# Side-chain replacements in a nanobody against an ABM domain-containing protein

The target was an ABM domain-containing protein, with the sequence: MTLLLVAVVEMVAGHEEAGRRYEDDVLTLLGRHGGVLERRMRDTTGGAEVQVIRFDERSGLDSFLADPRRAALRAEVGEAAPATRVLEVRDV

The starting nanobody, numbered sequentially rather than by an antibody scheme, was: QLQLVESGGGLVQAGGSMRLSCAASGSLDVIVDGWHRQAPGKQRELVAAISDPGTVYDDSVKGRFTISRDNTKNTVYLQMNSLKVEDTAVYYCARIKVHPNDRYYWGQGTQVTVSS

Predicted starting complex, target first:
């Protein structure tokens, strides 16, 4: 059963470019874990993104979050790391 | 409560080997284990990380350092071979709980000094 997520990513003020590059790099890891970025949108001010992500299975989400490459990217961006909220969603 | 205790640091001559250990108490779902280091005057940097999906290493230590873990002992290791003076730093183990957001748990650190 596929898993559909909406991620709301809020950039750190003054570090929007670093946050965007971090997201660029992290999202490249999705395919390793059976995930697909279906849509990526930015709010009109540039301070936030909304990402629609689908995984083939929940185990893919778990392995993506635990990917040590993601941990390395998080360590590199440090205090400029965006805040992310994730909703599991379905069509209604 | 998660607690991390490092051991195995000390003084070693360049070219030598040393093994660091990090014993964890408590359990977390979906975690990444890592070793970080902080040299004098520098910021803390990731050295290596391990989780079920795999491992990653900083370029400066590839081929020389190996991260591993023993789940039966809830312990993470860093085997350091061909040590260089520039490897001198305080080494910290870290455990990252990735749900619902990344949360870092740090040990107190162990000094590694490599003399020429």
């Amino acid at each position: 059963m596929t898993l559909l997520l909406v991620a709301v990513v809020e950039m750190v003020a003054g570090h929007e470019e670093a946050g965007r590059r971090y997201e660029d790099d992290v999202l490249t890891l999705l395919g390793r874990h059976g995930g697909v970025l279906e849509r990526r949108m930015r709010d009109t001010t540039g301070g936030a993104e909304v990402q629609v992500i689908r995984f083939d299975e929940r185990s893919g989400l778990d392995s993506f979050l635990a990917d040590p490459r993601r941990a390395a990217l998080r360590a590199e961006v440090g205090e400029a790391a965006p805040a992310t909220r994730v909703l599991e969603v379905r069509d209604v | 409560q998660l607690q991390l205790v490092e051991s195995g640091g000390g003084l070693v001559q360049a070219g030598g080997s040393m093994r660091l250990s990090c014993a964890a108490s408590g359990s977390l779902d979906v975690i990444v284990d890592g070793w970080h280091r902080q040299a004098p005057g520098k910021q803390r940097e990731l050295v290596a990380a391990i989780s079920d999906p795999g491992t990653v290493y900083d370029d400066s230590v590839k081929g020389r350092f190996t991260i591993s873990r023993d789940n039966t002992k809830n312990t993470v290791y860093l085997q350091m071979n061909s040590l260089k003076v520039e490897d001198t730093a305080v080494y910290y183990c870290a455990r990252i709980k990735v749900h619902p957001n990344d949360r870092y748990y740090w040990g107190q650190g162990t000094q590694v000094t490599v003399s020429s």

All structures and outcomes here were computational predictions, not laboratory measurements.

## V32M

With V32M applied to the binder's CDR1, binding was predicted to go down. Valine had rested against target A66, whereas the methionine variant could not be placed reliably on the target, perhaps because the longer side chain lacked room.

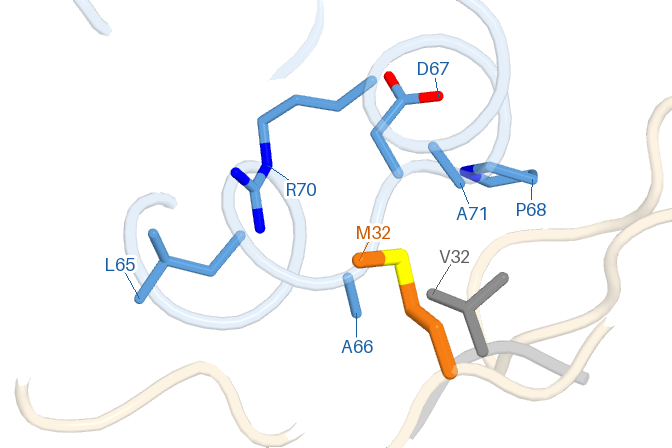
V32M, with the old side chain in gray, the new in orange and target residues, including L65, A66 and P68, in blue. These views use one predicted model apiece and draw its polar contacts as dashes; some don't hold up in repeat predictions, and the text doesn't count them.

## P53Y

P53Y, in CDR2, made predicted binding stronger and was carried forward. Proline had contacted target S63, A66 and D67; tyrosine kept the first two and exchanged D67 for D62. Its broad ring probably covered this helical surface more fully.

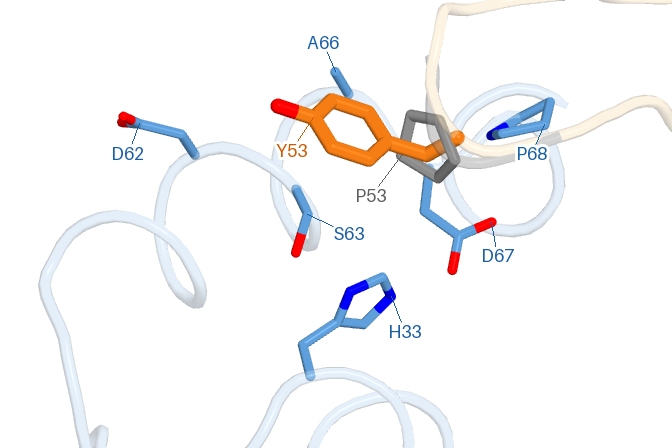
P53Y beside target D62, S63, A66 and D67.

## S51N

Following S51N in CDR2, modelled binding was greatly reduced. Both side chains formed a hydrogen bond to the backbone of target A66, but asparagine packed against target P68 instead of A66. Keeping the bond was not enough, which suggested that serine's compact fit also mattered.

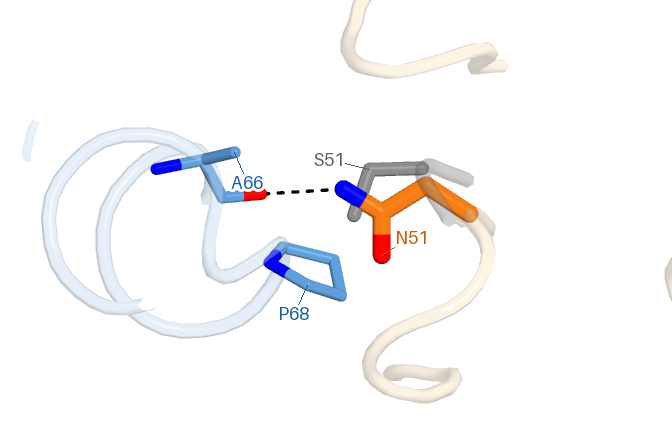
S51N with target A66 and P68.

## G54W

When G54W was applied to CDR2, predicted binding fell steeply. Glycine had only grazed target P68, and tryptophan left the complex without a dependable arrangement. The indole may have been too bulky, or the loop may have needed glycine's backbone freedom.

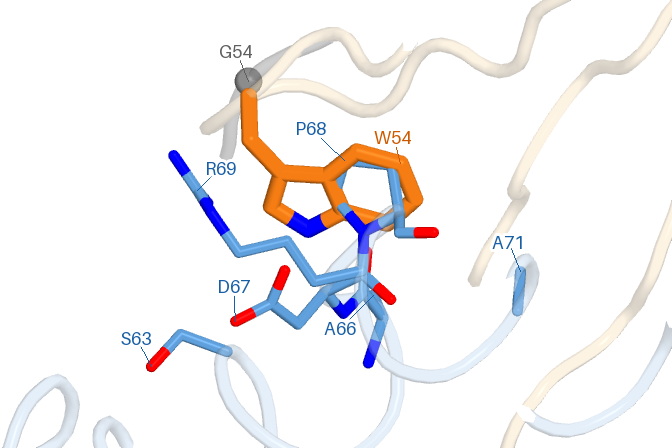
G54W laid onto the earlier design's pose, near target D67, P68 and R69.

## D102E

D102E, in CDR3, made little difference to computed binding, and aspartate was retained. Both acids formed a salt bridge with target R70, so this charge pair appeared to tolerate an extra methylene group.

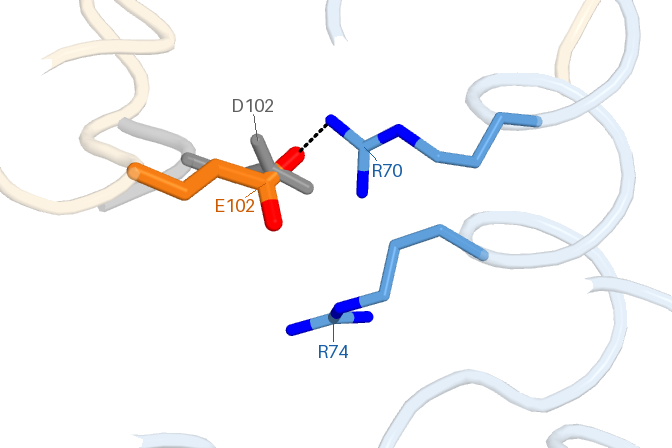
D102E alongside target R70 and R74.

## G54D

Following G54D, predicted binding was reduced. Aspartate made fuller contact with target P68 than glycine had and formed a salt bridge with target R69, while binder Y104 gained a hydrogen bond to the backbone of target A71. These additions did not explain the decline, although losing glycine might have strained the loop.

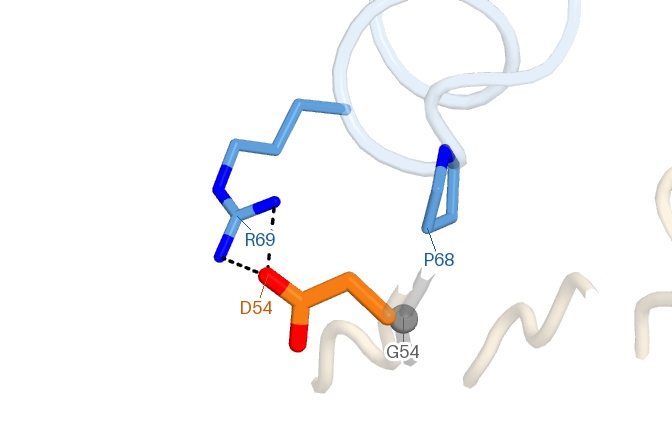
G54D next to target P68 and R69.

## Y53T

With Y53T, binding was expected to drop far below that of the best design so far. Tyrosine had covered target D62, S63 and A66, but threonine yielded no trustworthy binding mode. Unlike tyrosine or the earlier proline, it offered no ring to lay against the helix, a possible reason for the loss.

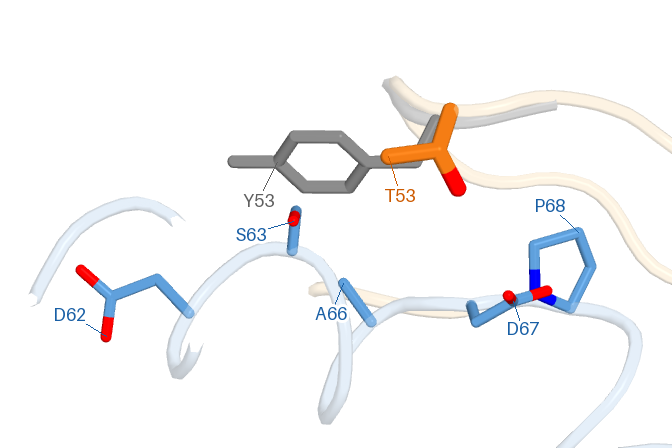
Y53T near target D62, S63 and A66.

## Y104I

Y104I, in CDR3, made modelled binding weaker. Isoleucine preserved tyrosine's contact with target R74 and added A75, while binder I96 and W106 met target A71 and A75, respectively. The wider contact did not account for the result; an aromatic face may simply have suited arginine better than a branched chain did.

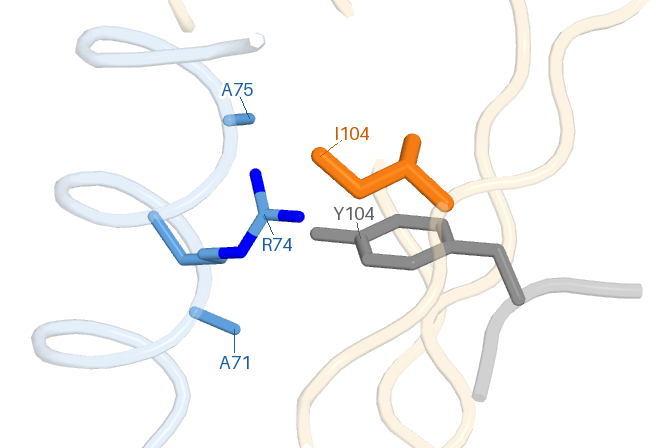
Y104I with target A71, R74 and A75.

## V98E

After V98E in CDR3, computed binding was diminished. Valine had lain against target L65, whereas glutamate found no lasting partner. Binder Y104 gained a hydrogen bond to the backbone of target A71, but this apparently could not offset exchanging a nonpolar contact for an unpaired charge.

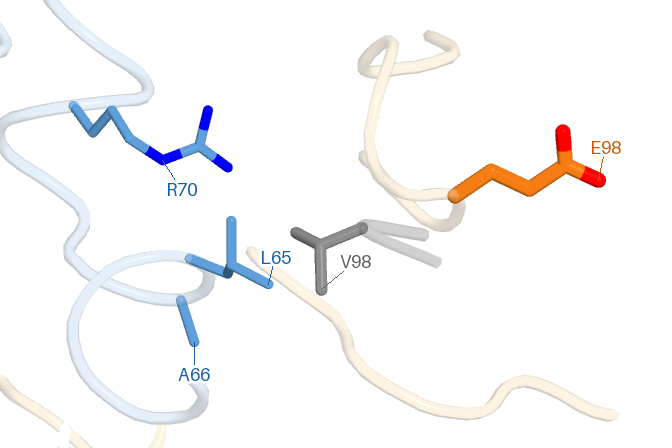
V98E beside target L65, A66 and R70.

## Y104A

When Y104A was introduced, predicted binding went down sharply. Alanine lost the packing against target R74 and made no persistent contact in its place. Together with the milder decline for isoleucine, this suggested that the position needed bulk, preferably aromatic.

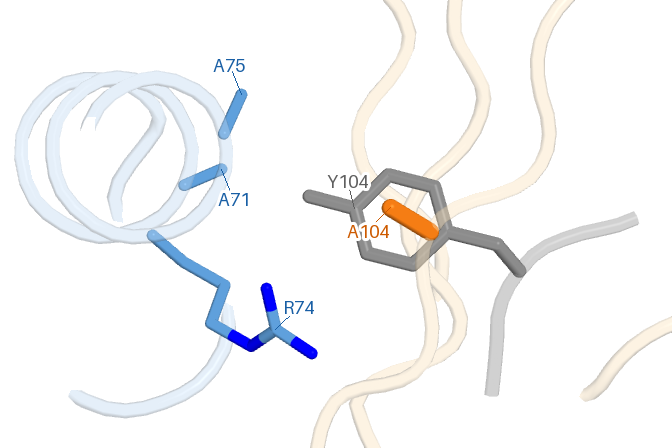
Y104A alongside target A71, R74 and A75.

## P100F

P100F, in CDR3, strengthened predicted binding and joined P53Y in the best design so far. Proline had made no consistent contact, but phenylalanine reached target L61 and L65 on a helix and T84 and V86 on a strand. Binder V98 also gained contact with target A66, and binder N101 with target T84. The ring seemed to fill a largely hydrophobic patch that had gone unused.

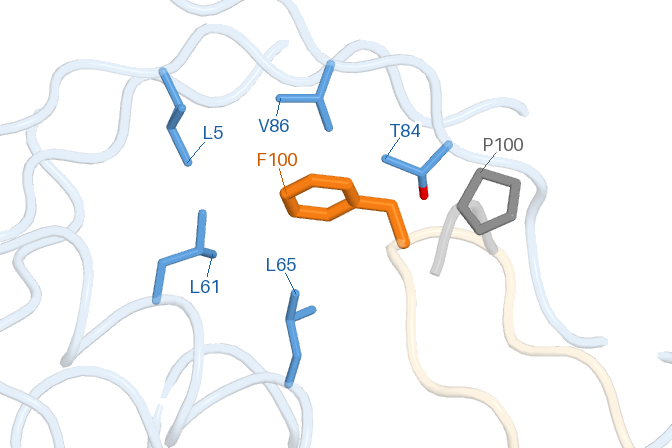
P100F, with the earlier binder laid onto the variant's pose, among target L5, L61, L65, T84 and V86.

## H99S

Following H99S in CDR3, modelled binding was enhanced, and the replacement was kept. Histidine had only brushed target L65 and R70. Serine formed a hydrogen bond to R70 through its own backbone, and binder F100 now reached target L5. The smaller side chain therefore probably helped indirectly, by letting the loop settle.

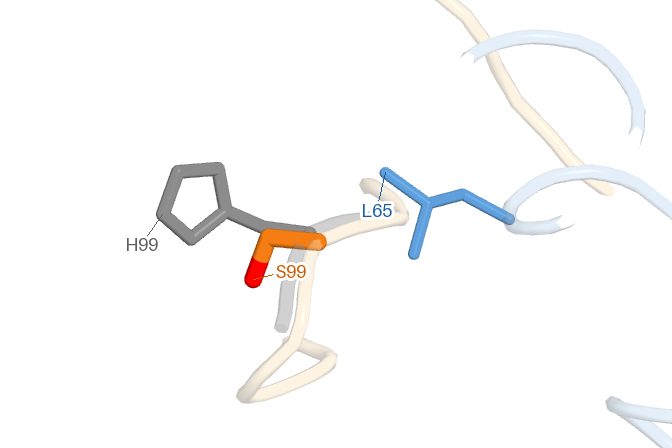
H99S next to target L65.

## G54I

With G54I in the binder, binding was predicted to fall substantially. Isoleucine leaned on target P68, which glycine had scarcely met. Binder V32 and D102 gained contacts with target P68 and R74, respectively, and binder Y104 hydrogen-bonded to the backbone of target A71. Added contacts again left the loss unexplained, consistent with a backbone preference for glycine.

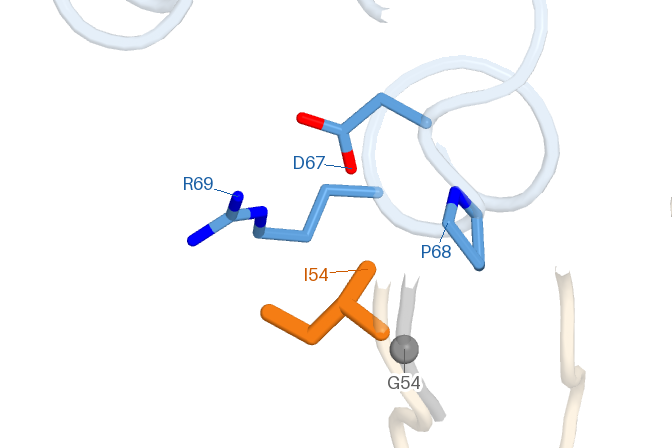
G54I near target D67, P68 and R69.

## F100G

F100G made computed binding weaker. Phenylalanine had engaged target L5, L61, L65, T84 and V86, while glycine only skimmed the last two. Binder S99 lost its hydrogen bond to target R70, and binder N101 lost both its hydrogen bond and its packing with target T84. The ring thus appeared to anchor its neighbours as well.

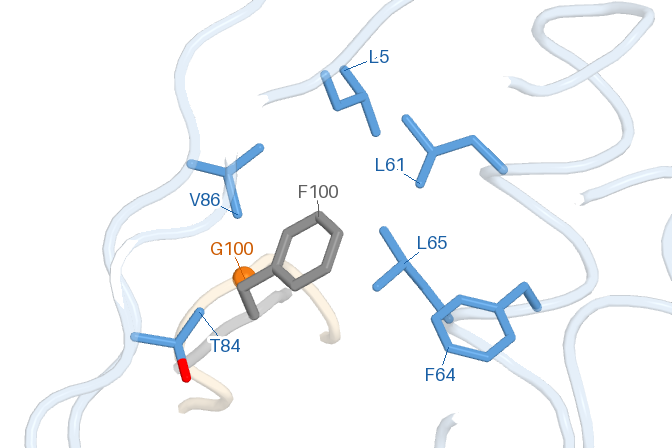
F100G among target L5, L61, L65, T84 and V86.

## F100K

Following F100K, predicted binding was severely reduced. Of phenylalanine's partners, lysine retained only target V86, and binder S99 and N101 lost the same interactions as in the glycine variant, although binder V32 gained contact with target P68. A charge beside this hydrophobic patch was probably costlier than leaving it empty.

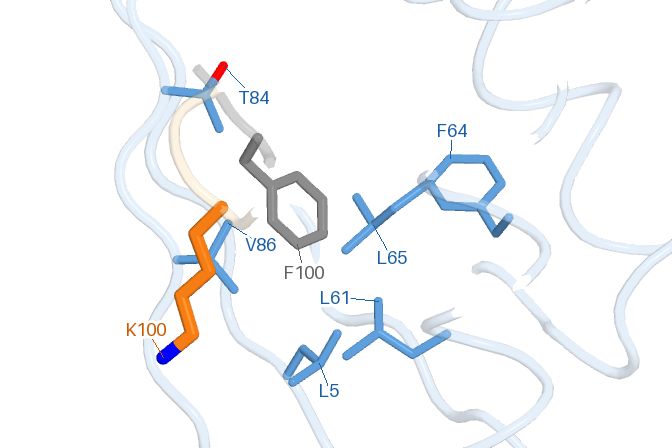
F100K with target L5, L61, L65, T84 and V86.

## N101I

When N101I was applied to CDR3, modelled binding went down. Asparagine had packed against target T84 and hydrogen-bonded to its backbone; isoleucine, lacking a polar side chain, hardly reached it. Binder F100 also lost contact with target T84, and binder S99 its bond to target R70, suggesting that the amide helped position the loop.

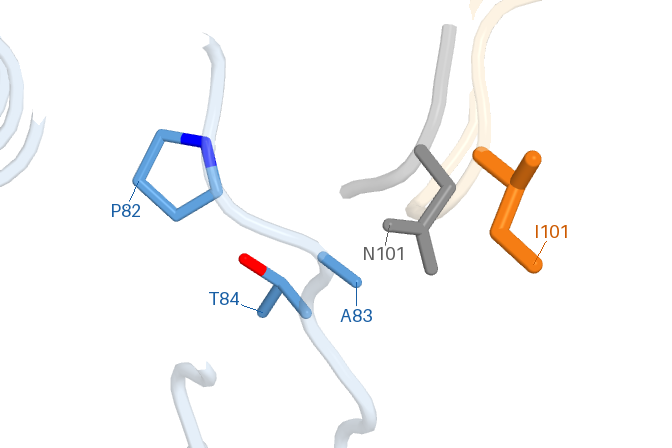
N101I beside target P82, A83 and T84.

## The resulting design

The best design overall carried P53Y/H99S/P100F and was predicted to bind far better than the starting nanobody, with a confidently modelled interface. Its sequence was: QLQLVESGGGLVQAGGSMRLSCAASGSLDVIVDGWHRQAPGKQRELVAAISDYGTVYDDSVKGRFTISRDNTKNTVYLQMNSLKVEDTAVYYCARIKVSFNDRYYWGQGTQVTVSS

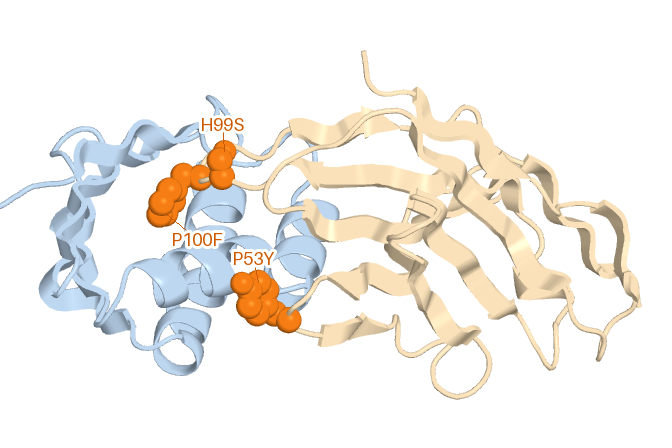
The whole final complex, with the target in pale blue, the binder in pale orange and side chains differing from the start as orange spheres.

In the binder's CDR3, the predictions favored phenylalanine at 100, against the target patch formed by L5, L61, L65, T84 and V86. Around it they favored nonpolar V98 against target L65 and A66, small S99 with its backbone bonded to target R70, and N101 bonded to the backbone of target T84. Either acid served at binder position 102 opposite target R70, while aromatic Y104 best suited target R74.

In CDR2, they favored Y53 over target S63 and A66, compact S51 at the backbone of that alanine, and glycine at 54. Binder V32, L46 and V56 completed the interface against target A66, A72 and P68, respectively, although L46 and V56 were never varied.

The predictions disfavored longer side chains at binder positions 32 and 51, every replacement tried for G54, a charge at 98 or 100, a nonpolar residue at 101, and loss of the aromatic rings at 53, 100 and 104. Side chains matched to the local shape and chemistry appeared to matter more than additional contacts alone.